How a nanobody meets a tetrahydropterin synthase: a walk through one design run

The target was 6-carboxy-5,6,7,8-tetrahydropterin synthase, and the binder was a nanobody, a single antibody domain that reaches its target mostly through three loops, CDR1, CDR2 and CDR3. Both chains were numbered sequentially from their first residue, not by an antibody scheme.

Target sequence: MFEIRWERMFDSAHRIYEHEKKCRYLHGHSYRVKVLIRGELEEHGMLVDFGILKSTIHDLLDHKVILYEKDPLVPLLEKAGQKLVVLDRNPTAENLALFIASLIIRNFENVREVEVGVFETPTQSGFVKMTRENFVEVNYKEII

Starting binder sequence: EVQLVESGGGLVQAGGSLRLSCVASGITIDGDVLAWYRQPPGNERDWVATIPGGFTFYADSVKGRFTVSRDNAKNTLYLQMNSLEPEDTATYYCWDVDDDIWGQGTLVTVSS

Predicted starting complex, target first:
Amino acid sequence: MFEIRWERMFDSAHRIYEHEKKCRYLHGHSYRVKVLIRGELEEHGMLVDFGILKSTIHDLLDHKVILYEKDPLVPLLEKAGQKLVVLDRNPTAENLALFIASLIIRNFENVREVEVGVFETPTQSGFVKMTRENFVEVNYKEII
Amino acid sequence: EVQLVESGGGLVQAGGSLRLSCVASGITIDGDVLAWYRQPPGNERDWVATIPGGFTFYADSVKGRFTVSRDNAKNTLYLQMNSLEPEDTATYYCWDVDDDIWGQGTLVTVSS
Repeated sequence: MFEIRWERMFDSAHRIYEHEKKCRYLHGHSYRVKVLIRGELEEHGMLVDFGILKSTIHDLLDHKVILYEKDPLVPLLEKAGQKLVVLDRNPTAENLALFIASLIIRNFENVREVEVGVFETPTQSGFVKMTRENFVEVNYKEII
Repeated sequence: EVQLVESGGGLVQAGGSLRLSCVASGITIDGDVLAWYRQPPGNERDWVATIPGGFTFYADSVKGRFTVSRDNAKNTLYLQMNSLEPEDTATYYCWDVDDDIWGQGTLVTVSS
């Protein structure tokens, strides 16, 4: 019914862990996330509060190291006192888009559908469209 | 055969310095996360440092005194240990975290 659009930058480090591939270094990105949300208005006439979107998405991911739960680097960086977001899958642009879409659907009951683009460069992105009918849960853990 | 071989250990007085080397053969370390661990006498292995590319991370007990580095062209991991203390006495191991390969260790003894 109603639609909002939201866009934010965040800075994170990540890597893709695949046991048989080389160039498995940790590296940083300045990500841009673009979100389109459709649903029903809540009590105060908002679909989703933009400040709550910031805290739900940006503040979770910004200045964090994002890793796959099976990545052997996870326990080492935890011991090093790093702030981590650990996902049940590799933190590719596509899976980050899926994760963010999953967060939005699960945290806002009045949201019917969401489109998420995660940009590693202005022209290279992972993209997902998610509805409540095709909801995919992405499990995660914060290590602070 | 795949091997990591540490060297550079020895006896040193407190306040001294040592540089450990870990040379890999049968694999390339370029692209891999590498780490140093140490095992004090009668204790379990403790994490010392990790180098996941251009980043370095250290245990609190060695911060500011130890420096981990790598030379991918020589297939070698290094640990520069400065301001050594008797509590640094241990067998030091290198670990290729991604391939799960350990070296056999080099003994460092720091005397008072």

No experiment stood behind any of this: the structures and the outcomes alike were model predictions.

The starting design sat across two neighboring parts of the target. One was a loop running from Lys22 to Leu26, rich in positive charge, with Arg15 close by. The other was a greasy helix face containing Leu73, Leu76, Leu77 and Ala80. The binder's CDR1 lay along the loop, where Gly31 made backbone hydrogen bonds with target Arg24 and Tyr25. Its CDR2 covered target Leu26 and part of the helix, using Pro52, Phe55 and Phe57. Its CDR3 brought Asp98 and Asp99 to the target's basic residues, while Trp95 and Val97 leaned on Leu76. From the framework, Trp47 touched the helix and Arg70 met Tyr25. Each step below changed one or more binder residues in the running best, the strongest design so far.

The first step combined p.Gly31Asp in CDR1 with p.Gly53Asp and p.Phe55Leu in CDR2. Predicted binding was far down versus the running best, so the starting design stayed in place. Before the change, Gly31 held its backbone hydrogen bonds to the target loop, Gly53 made only faint contact with target Tyr25, and Phe55 rested against target Leu26 and His27. Afterwards the model could not place the binder reliably, so there were no new contacts to read. One inference is that a side chain at position 31 crowded a spot where the backbone lay close to the target, but the three substitutions were never separated here.

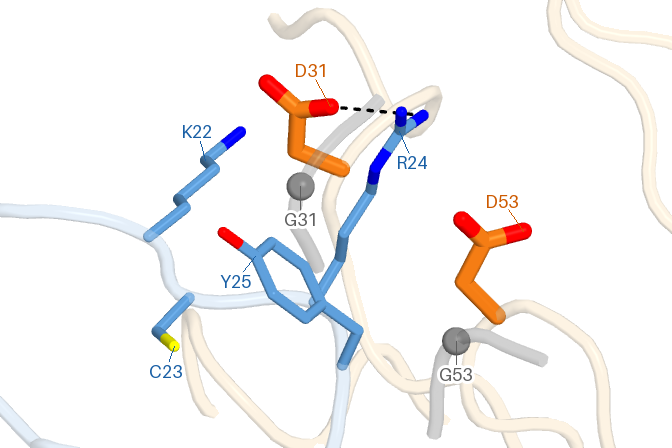
Close-up of p.Gly31Asp and p.Gly53Asp with target residues Lys22, Cys23, Arg24 and Tyr25; the old side chains are gray, the new ones orange and the target's residues blue. Each close-up shows one of several predicted models, with close polar atoms joined by dashes; a bond that most other predictions lack is treated as absent in the text.

The second step paired p.Asp32Ser in CDR1 with p.Val97Ile in CDR3. The binder bearing both was predicted to perform about like the running best, and it was not carried forward. Asp32 had formed salt bridges with target Lys22 and Arg24; Ser32 kept only light contact with Arg24 and Tyr25. Ile97 still sat against target Pro72 but no longer against Leu76. Trp47 picked up contact with Leu76 while Trp95 lost it, and Asp99 lost its salt bridge with Lys22. The flat result suggests that the charge at position 32 was not essential, perhaps because other binder acids remained nearby.

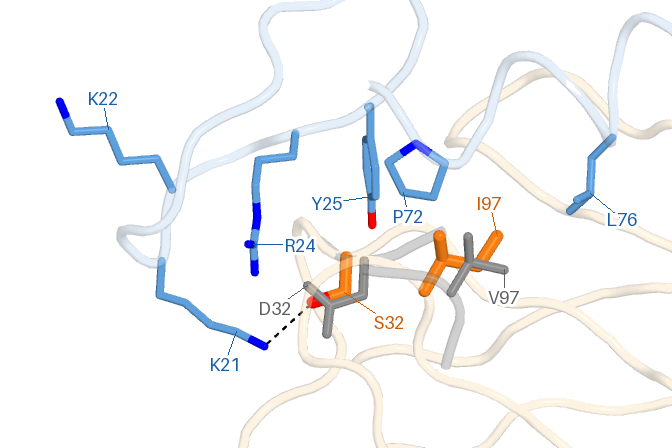
Close-up of p.Asp32Ser and p.Val97Ile with target residues Lys21, Lys22, Arg24, Tyr25, Pro72 and Leu76.

The third step joined p.Gly31Asp in CDR1 to p.Phe57Leu in CDR2. If I had to sum up the pair in a word, it'd be "worse", and by a large predicted margin; the running best was unchanged. Gly31 had its backbone bonds to the loop, and Phe57 had covered target Leu26, Leu77, Ala80 and Gln82. With both replaced, no trustworthy placement came back. Leucine is smaller than phenylalanine but still greasy, so crowding by the new side chain at position 31 is a possible reason, though this pair alone could not settle it.

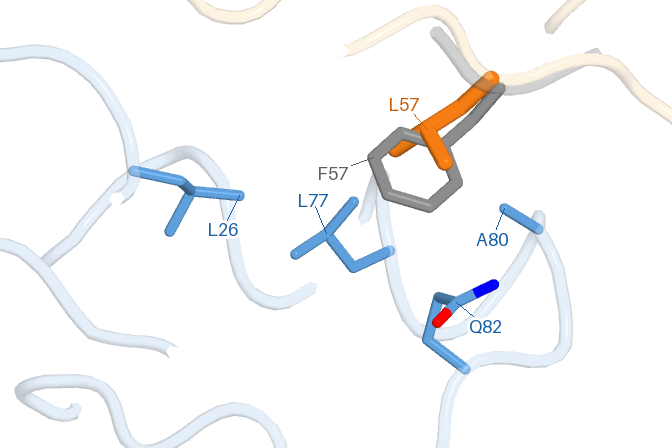
Close-up of p.Phe57Leu with target residues Leu26, Leu77, Ala80 and Gln82.

The fourth step took p.Gly31Trp in CDR1 together with p.Asp98Tyr in CDR3. Mutant: the double substitution; predicted classification: affinity-reducing, strongly so. The running best stood. Asp98 had made salt bridges with target Arg15 and Arg24, and Gly31 had its usual backbone bonds. The model offered no dependable pose for the variant. Tyrosine carries no negative charge to answer two arginines, which may have contributed, but the large tryptophan at position 31 arrived in the same step and the blame could not be divided.

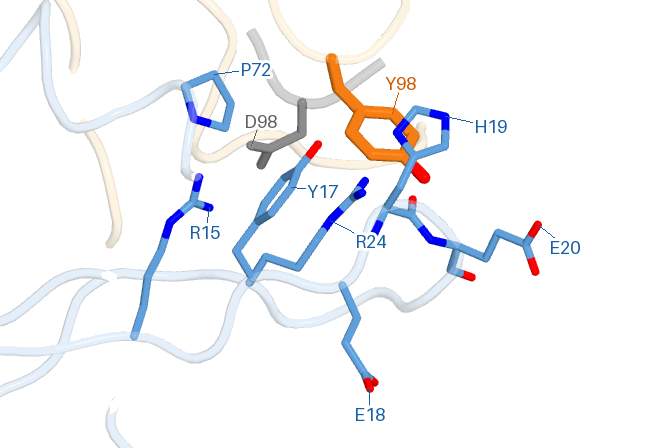
Close-up of p.Asp98Tyr, laid onto the earlier design's pose, with target residues Arg15, Tyr17, Glu18, His19, Glu20, Arg24 and Pro72.

The fifth step was a single substitution in CDR1, p.Asp30His. Predicted binding was flat versus the running best, which was kept. Asp30 had made a hydrogen bond to target Tyr25, and His30 made one too. Both side chains are polar, and the preserved bond plausibly accounts for the unchanged ranking.

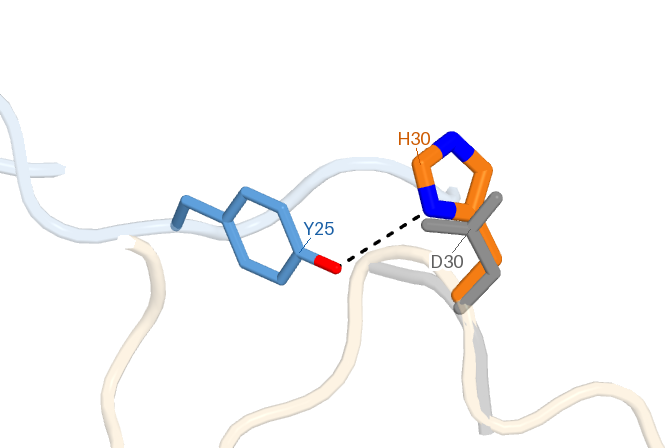
Close-up of p.Asp30His with target residue Tyr25.

The sixth step changed CDR3 alone, with p.Asp99Tyr. The binder bearing it was predicted to underperform the running best by a wide margin, and the substitution was dropped. Asp99 had formed salt bridges with target Lys22 and Arg24. With tyrosine there, the prediction gave no pose worth trusting. The substitution removed a charge and added a bulky aromatic ring; the ring may have been hard to fit, although the missing pose leaves that an inference.

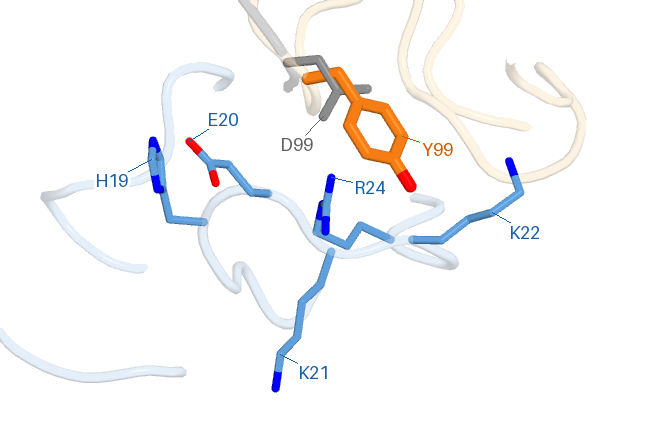
Close-up of p.Asp99Tyr with target residues His19, Glu20, Lys21, Lys22 and Arg24.

The seventh step was p.Thr50Ile in CDR2, made alone. If I had to sum it up in a word, it'd be "better", as predicted, and Ile50 entered the running best. Thr50 had made only slight contact with target Leu73 and Leu76, whereas Ile50 packed against Leu76. Elsewhere, binder Asp46 gained a salt bridge with target Lys79, and Tyr37 let go of Leu76. A likely reason is that a greasier side chain suited the leucine-rich helix.

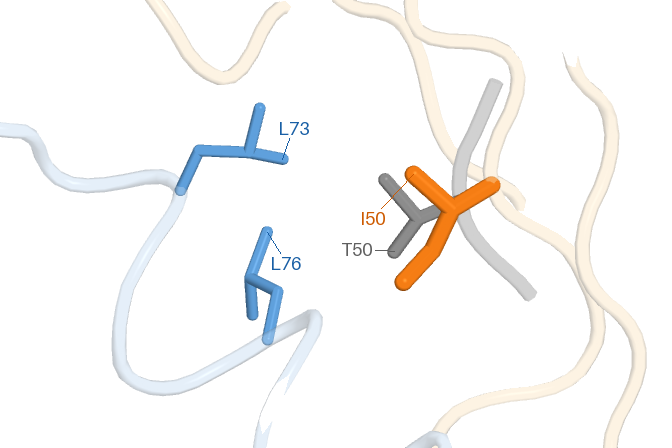
Close-up of p.Thr50Ile with target residues Leu73 and Leu76.

The eighth step put p.Val33Pro in CDR1 alongside p.Asp99Arg in CDR3. Mutant: this pair; predicted classification: affinity-enhancing. Both substitutions were carried forward. Pro33 kept the contact with target Leu73 that Val33 had made. Arg99 lost the salt bridges of Asp99 and found no steady partner on the target. Phe55 gained contact with target Ala13, and Thr28 lost a backbone hydrogen bond to Lys22. These contacts do not really explain the gain, and the step could not say which substitution earned it. It did show that the acid at position 99 could be given up in this setting.

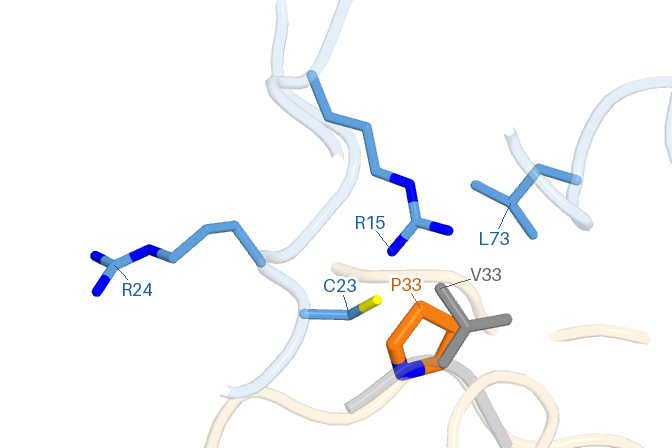
Close-up of p.Val33Pro with target residues Arg15, Cys23, Arg24 and Leu73.

The ninth step returned to CDR1 with p.Gly31Trp and p.Pro33Phe. Predicted binding was far down versus the running best, and neither substitution was kept. Gly31 had been holding target Tyr25 through a backbone hydrogen bond, and Pro33 had rested on target Leu73. No reliable pose emerged for the variant. Two large aromatic side chains may simply have been too much for this close-fitting stretch, but their effects were not separated.

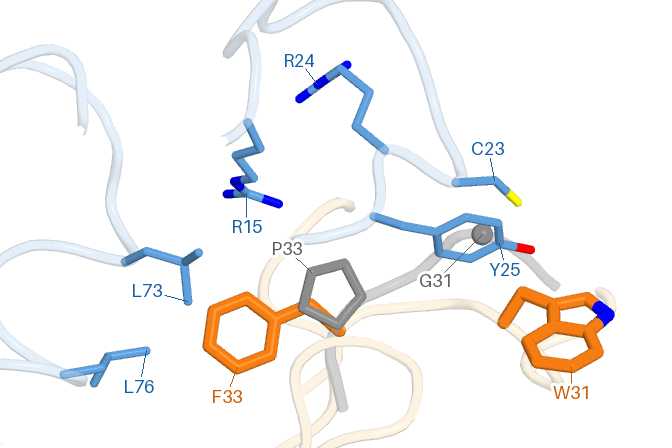
Close-up of p.Gly31Trp and p.Pro33Phe with target residues Arg15, Cys23, Arg24, Tyr25, Leu73 and Leu76.

The tenth step combined p.Asp30Glu with p.Pro33Val, both in CDR1, the second restoring the starting residue. The binder bearing the pair was predicted to underperform the running best plainly, and Asp30 and Pro33 stayed. Glu30 kept the negative charge but lost the hydrogen bond to target Tyr25, leaving slight contact with Lys22 and Tyr25. Val33 touched Arg15, Arg24 and Leu73 only lightly. Phe57 gained contact with Leu26 as Phe55 lost Ala13. The weaker CDR1 contacts fit the result, with glutamate's extra length one possible cause.

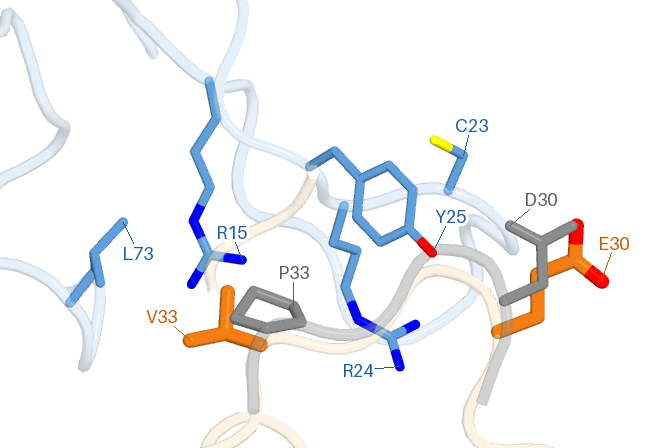
Close-up of p.Pro33Val and p.Asp30Glu with target residues Arg15, Cys23, Arg24, Tyr25 and Leu73.

The eleventh step made three substitutions: p.Asp32Asn in CDR1, and p.Gly54Leu and p.Phe57Leu in CDR2. If I had to sum up the trio in a word, it'd be "better", again as a prediction, and all three joined the running best. Asn32 touched the target as lightly as Asp32 had. Leu54 packed against target Tyr25, where Gly54 had only brushed Leu26. Leu57 kept Ala80 and Gln82 but gave up Leu77, which Pro52 now contacted. Phe55 lost Ala13 and His27, and Asn72 lost its hydrogen bond to Tyr25. Leu54's new greasy contact is a reasonable candidate for the gain, but the three came as a package. Leu57 was evidently tolerated in this company.

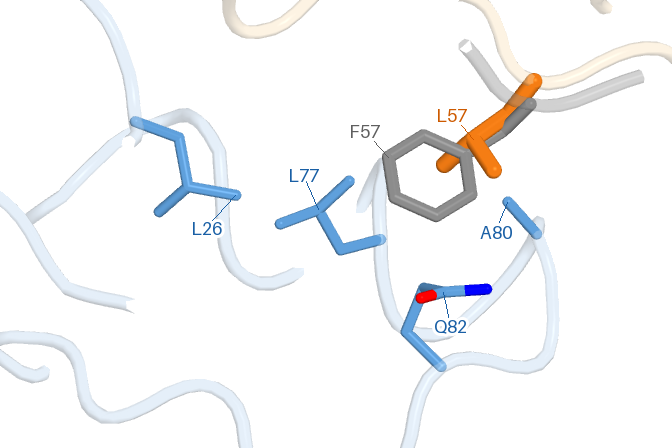
Close-up of p.Phe57Leu with target residues Leu26, Leu77, Ala80 and Gln82.

The twelfth step paired p.Asn32Asp in CDR1, a return to the starting residue, with p.Pro52Leu in CDR2. Mutant: this pair; predicted classification: affinity-reducing, by a large margin. Nothing was carried forward. Asn32 had made only light contact, while Pro52 had shared backbone hydrogen bonds with target Leu26 and packed against Leu26, Leu73 and Leu77. The variant had no credible pose. Since Pro52 had the larger role, its loss is the likelier reason, but this pair did not prove it.

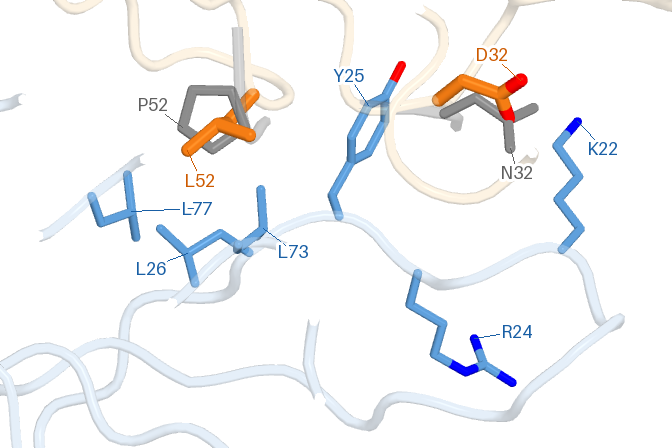
Close-up of p.Pro52Leu and p.Asn32Asp with target residues Lys22, Arg24, Tyr25, Leu26, Leu73 and Leu77.

The thirteenth step was p.Asp98Val in CDR3, on its own. Predicted binding was far down versus the running best, so Asp98 stayed. It had bridged target Arg15 and Arg24, despite lying near the like-charged target Asp71. Valine cannot form a salt bridge, and the model found no firm placement for it. The probable reason is the loss of negative charge in front of two arginines.

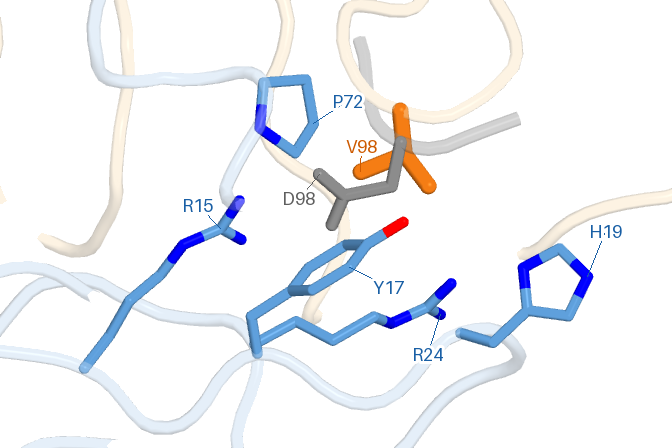
Close-up of p.Asp98Val with target residues Arg15, Tyr17, His19, Arg24 and Pro72.

The fourteenth step was p.Arg99Gln, next door in CDR3. The binder bearing it was predicted to perform about like the running best, and Arg99 was retained. Arg99 had sat near target Arg24, positive beside positive. Gln99 removed that clash of charge and touched Arg24 lightly, but Asp98 lost its salt bridge with the same arginine. The two changes may have offset each other.

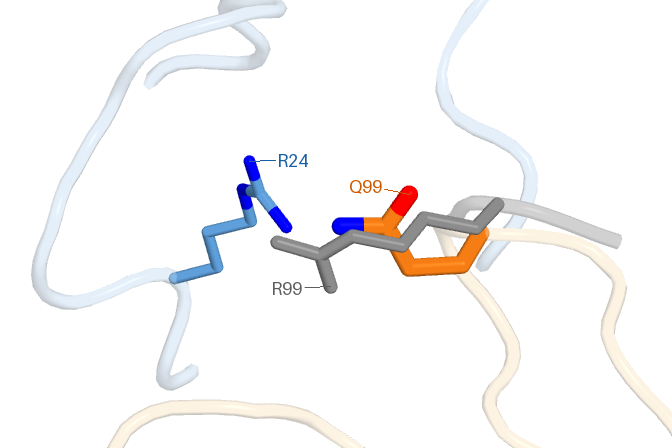
Close-up of p.Arg99Gln with target residue Arg24.

The fifteenth step changed CDR2 three times over: p.Ile50Val, p.Leu54Asn and p.Leu57Tyr. If I had to sum up the set in a word, it'd be "worse", by a large predicted margin, and none was kept. Val50 still met target Leu76. Asn54 lost the contact with Tyr25 that Leu54 had made. Tyr57 reached more of the target than Leu57, touching Leu26, Leu77, Ala80 and Gln82. Around them, Ile29, Pro33 and Trp47 gained contacts, while Asp30 lost its hydrogen bond to Tyr25, Pro52 lost Leu77 and Val97 lost Leu76. Swapping greasy Leu54 for polar asparagine may have hurt, yet the mixed contacts do not fully explain so large a drop.

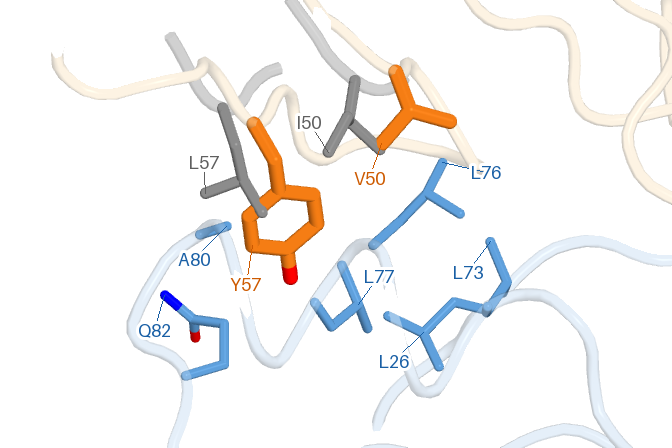
Close-up of p.Leu57Tyr and p.Ile50Val with target residues Leu26, Leu73, Leu76, Leu77, Ala80 and Gln82.

The sixteenth step tested p.Pro52Leu in CDR2 by itself. Mutant: p.Pro52Leu; predicted classification: affinity-reducing, strongly so. Pro52 was kept. The residue had combined backbone hydrogen bonds to target Leu26 with packing on Leu26, Leu73 and Leu77, and the leucine variant gave no dependable pose. This isolated the cost at position 52. Leucine is greasy too, so the loss probably owed more to proline's compact shape than to greasiness.

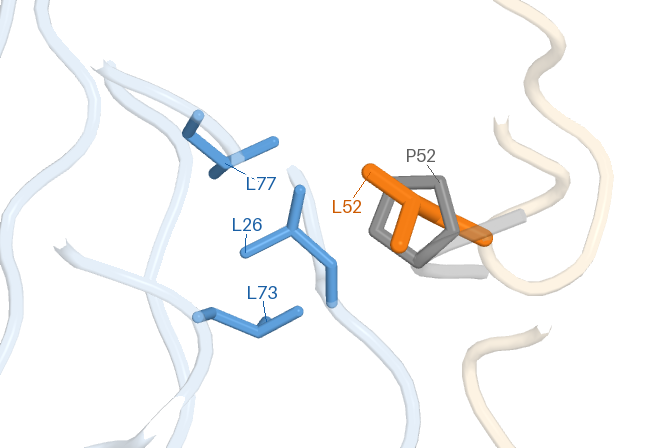
Close-up of p.Pro52Leu with target residues Leu26, Leu73 and Leu77.

The seventeenth step was p.Asp30Met in CDR1. Predicted binding was flat versus the running best, and Asp30 remained. Its hydrogen bond to target Tyr25 gave way to packing of Met30 against the same tyrosine, and Pro33 also came to rest there. One kind of contact seems to have stood in for the other.

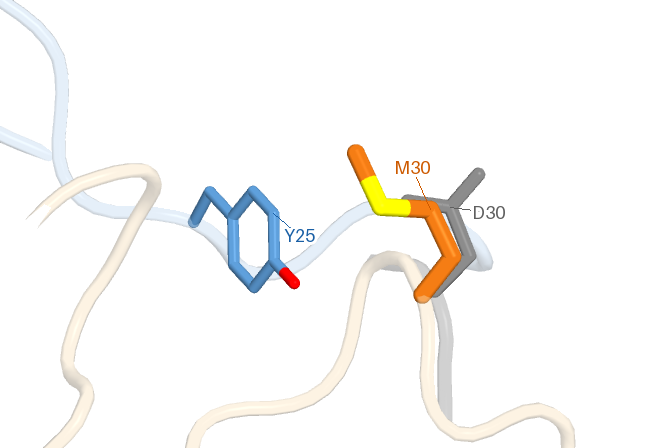
Close-up of p.Asp30Met with target residue Tyr25.

That was the end of the run, and the overall best was the design reached at the eleventh step. It carried p.Asp32Asn, p.Val33Pro, p.Thr50Ile, p.Gly54Leu, p.Phe57Leu and p.Asp99Arg, and it was predicted to bind far better than the starting design, with a confidently modelled interface.

Final binder sequence: EVQLVESGGGLVQAGGSLRLSCVASGITIDGNPLAWYRQPPGNERDWVAIIPGLFTLYADSVKGRFTVSRDNAKNTLYLQMNSLEPEDTATYYCWDVDRDIWGQGTLVTVSS

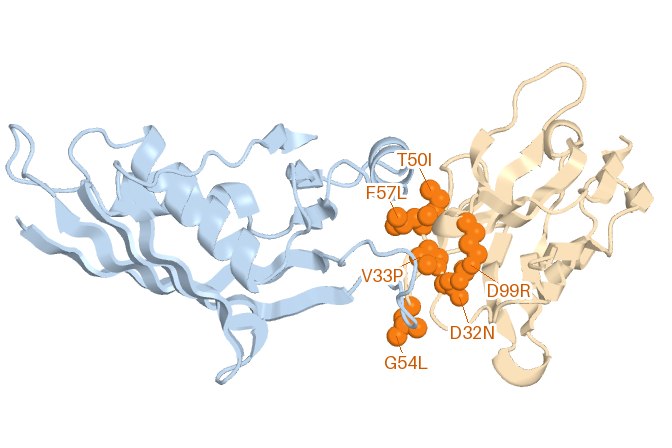
The whole final complex, with the target in pale blue, the binder in pale orange and the side chains that differ from the start as orange spheres.

So what did this target seem to want? The predictions favored a binder with an acid facing the basic loop and compact, greasy residues over the helix. The clearest positions were 98 and 52. At 98 they favored aspartate, facing target Arg15 and Arg24; valine alone was heavily penalized. At 52 they favored proline, against Leu26, Leu73 and Leu77; leucine alone was heavily penalized. At 50, isoleucine beat threonine on its own, in keeping with the greasy helix.

Other lessons carry more doubt. Glycine looked best at 31, since aspartate and tryptophan there always came with large losses, but always in company. Proline at 33, and leucine at 54 and 57, belonged to improved combinations without being tested singly. Position 30 accepted aspartate, histidine or methionine, all in contact with target Tyr25. Position 32 did not appear to need a charge. Position 99 tolerated arginine or glutamine, but tyrosine alone was strongly disfavored. The predictions therefore advise against bulk at 31, against losing the acid at 98, and against replacing the proline at 52.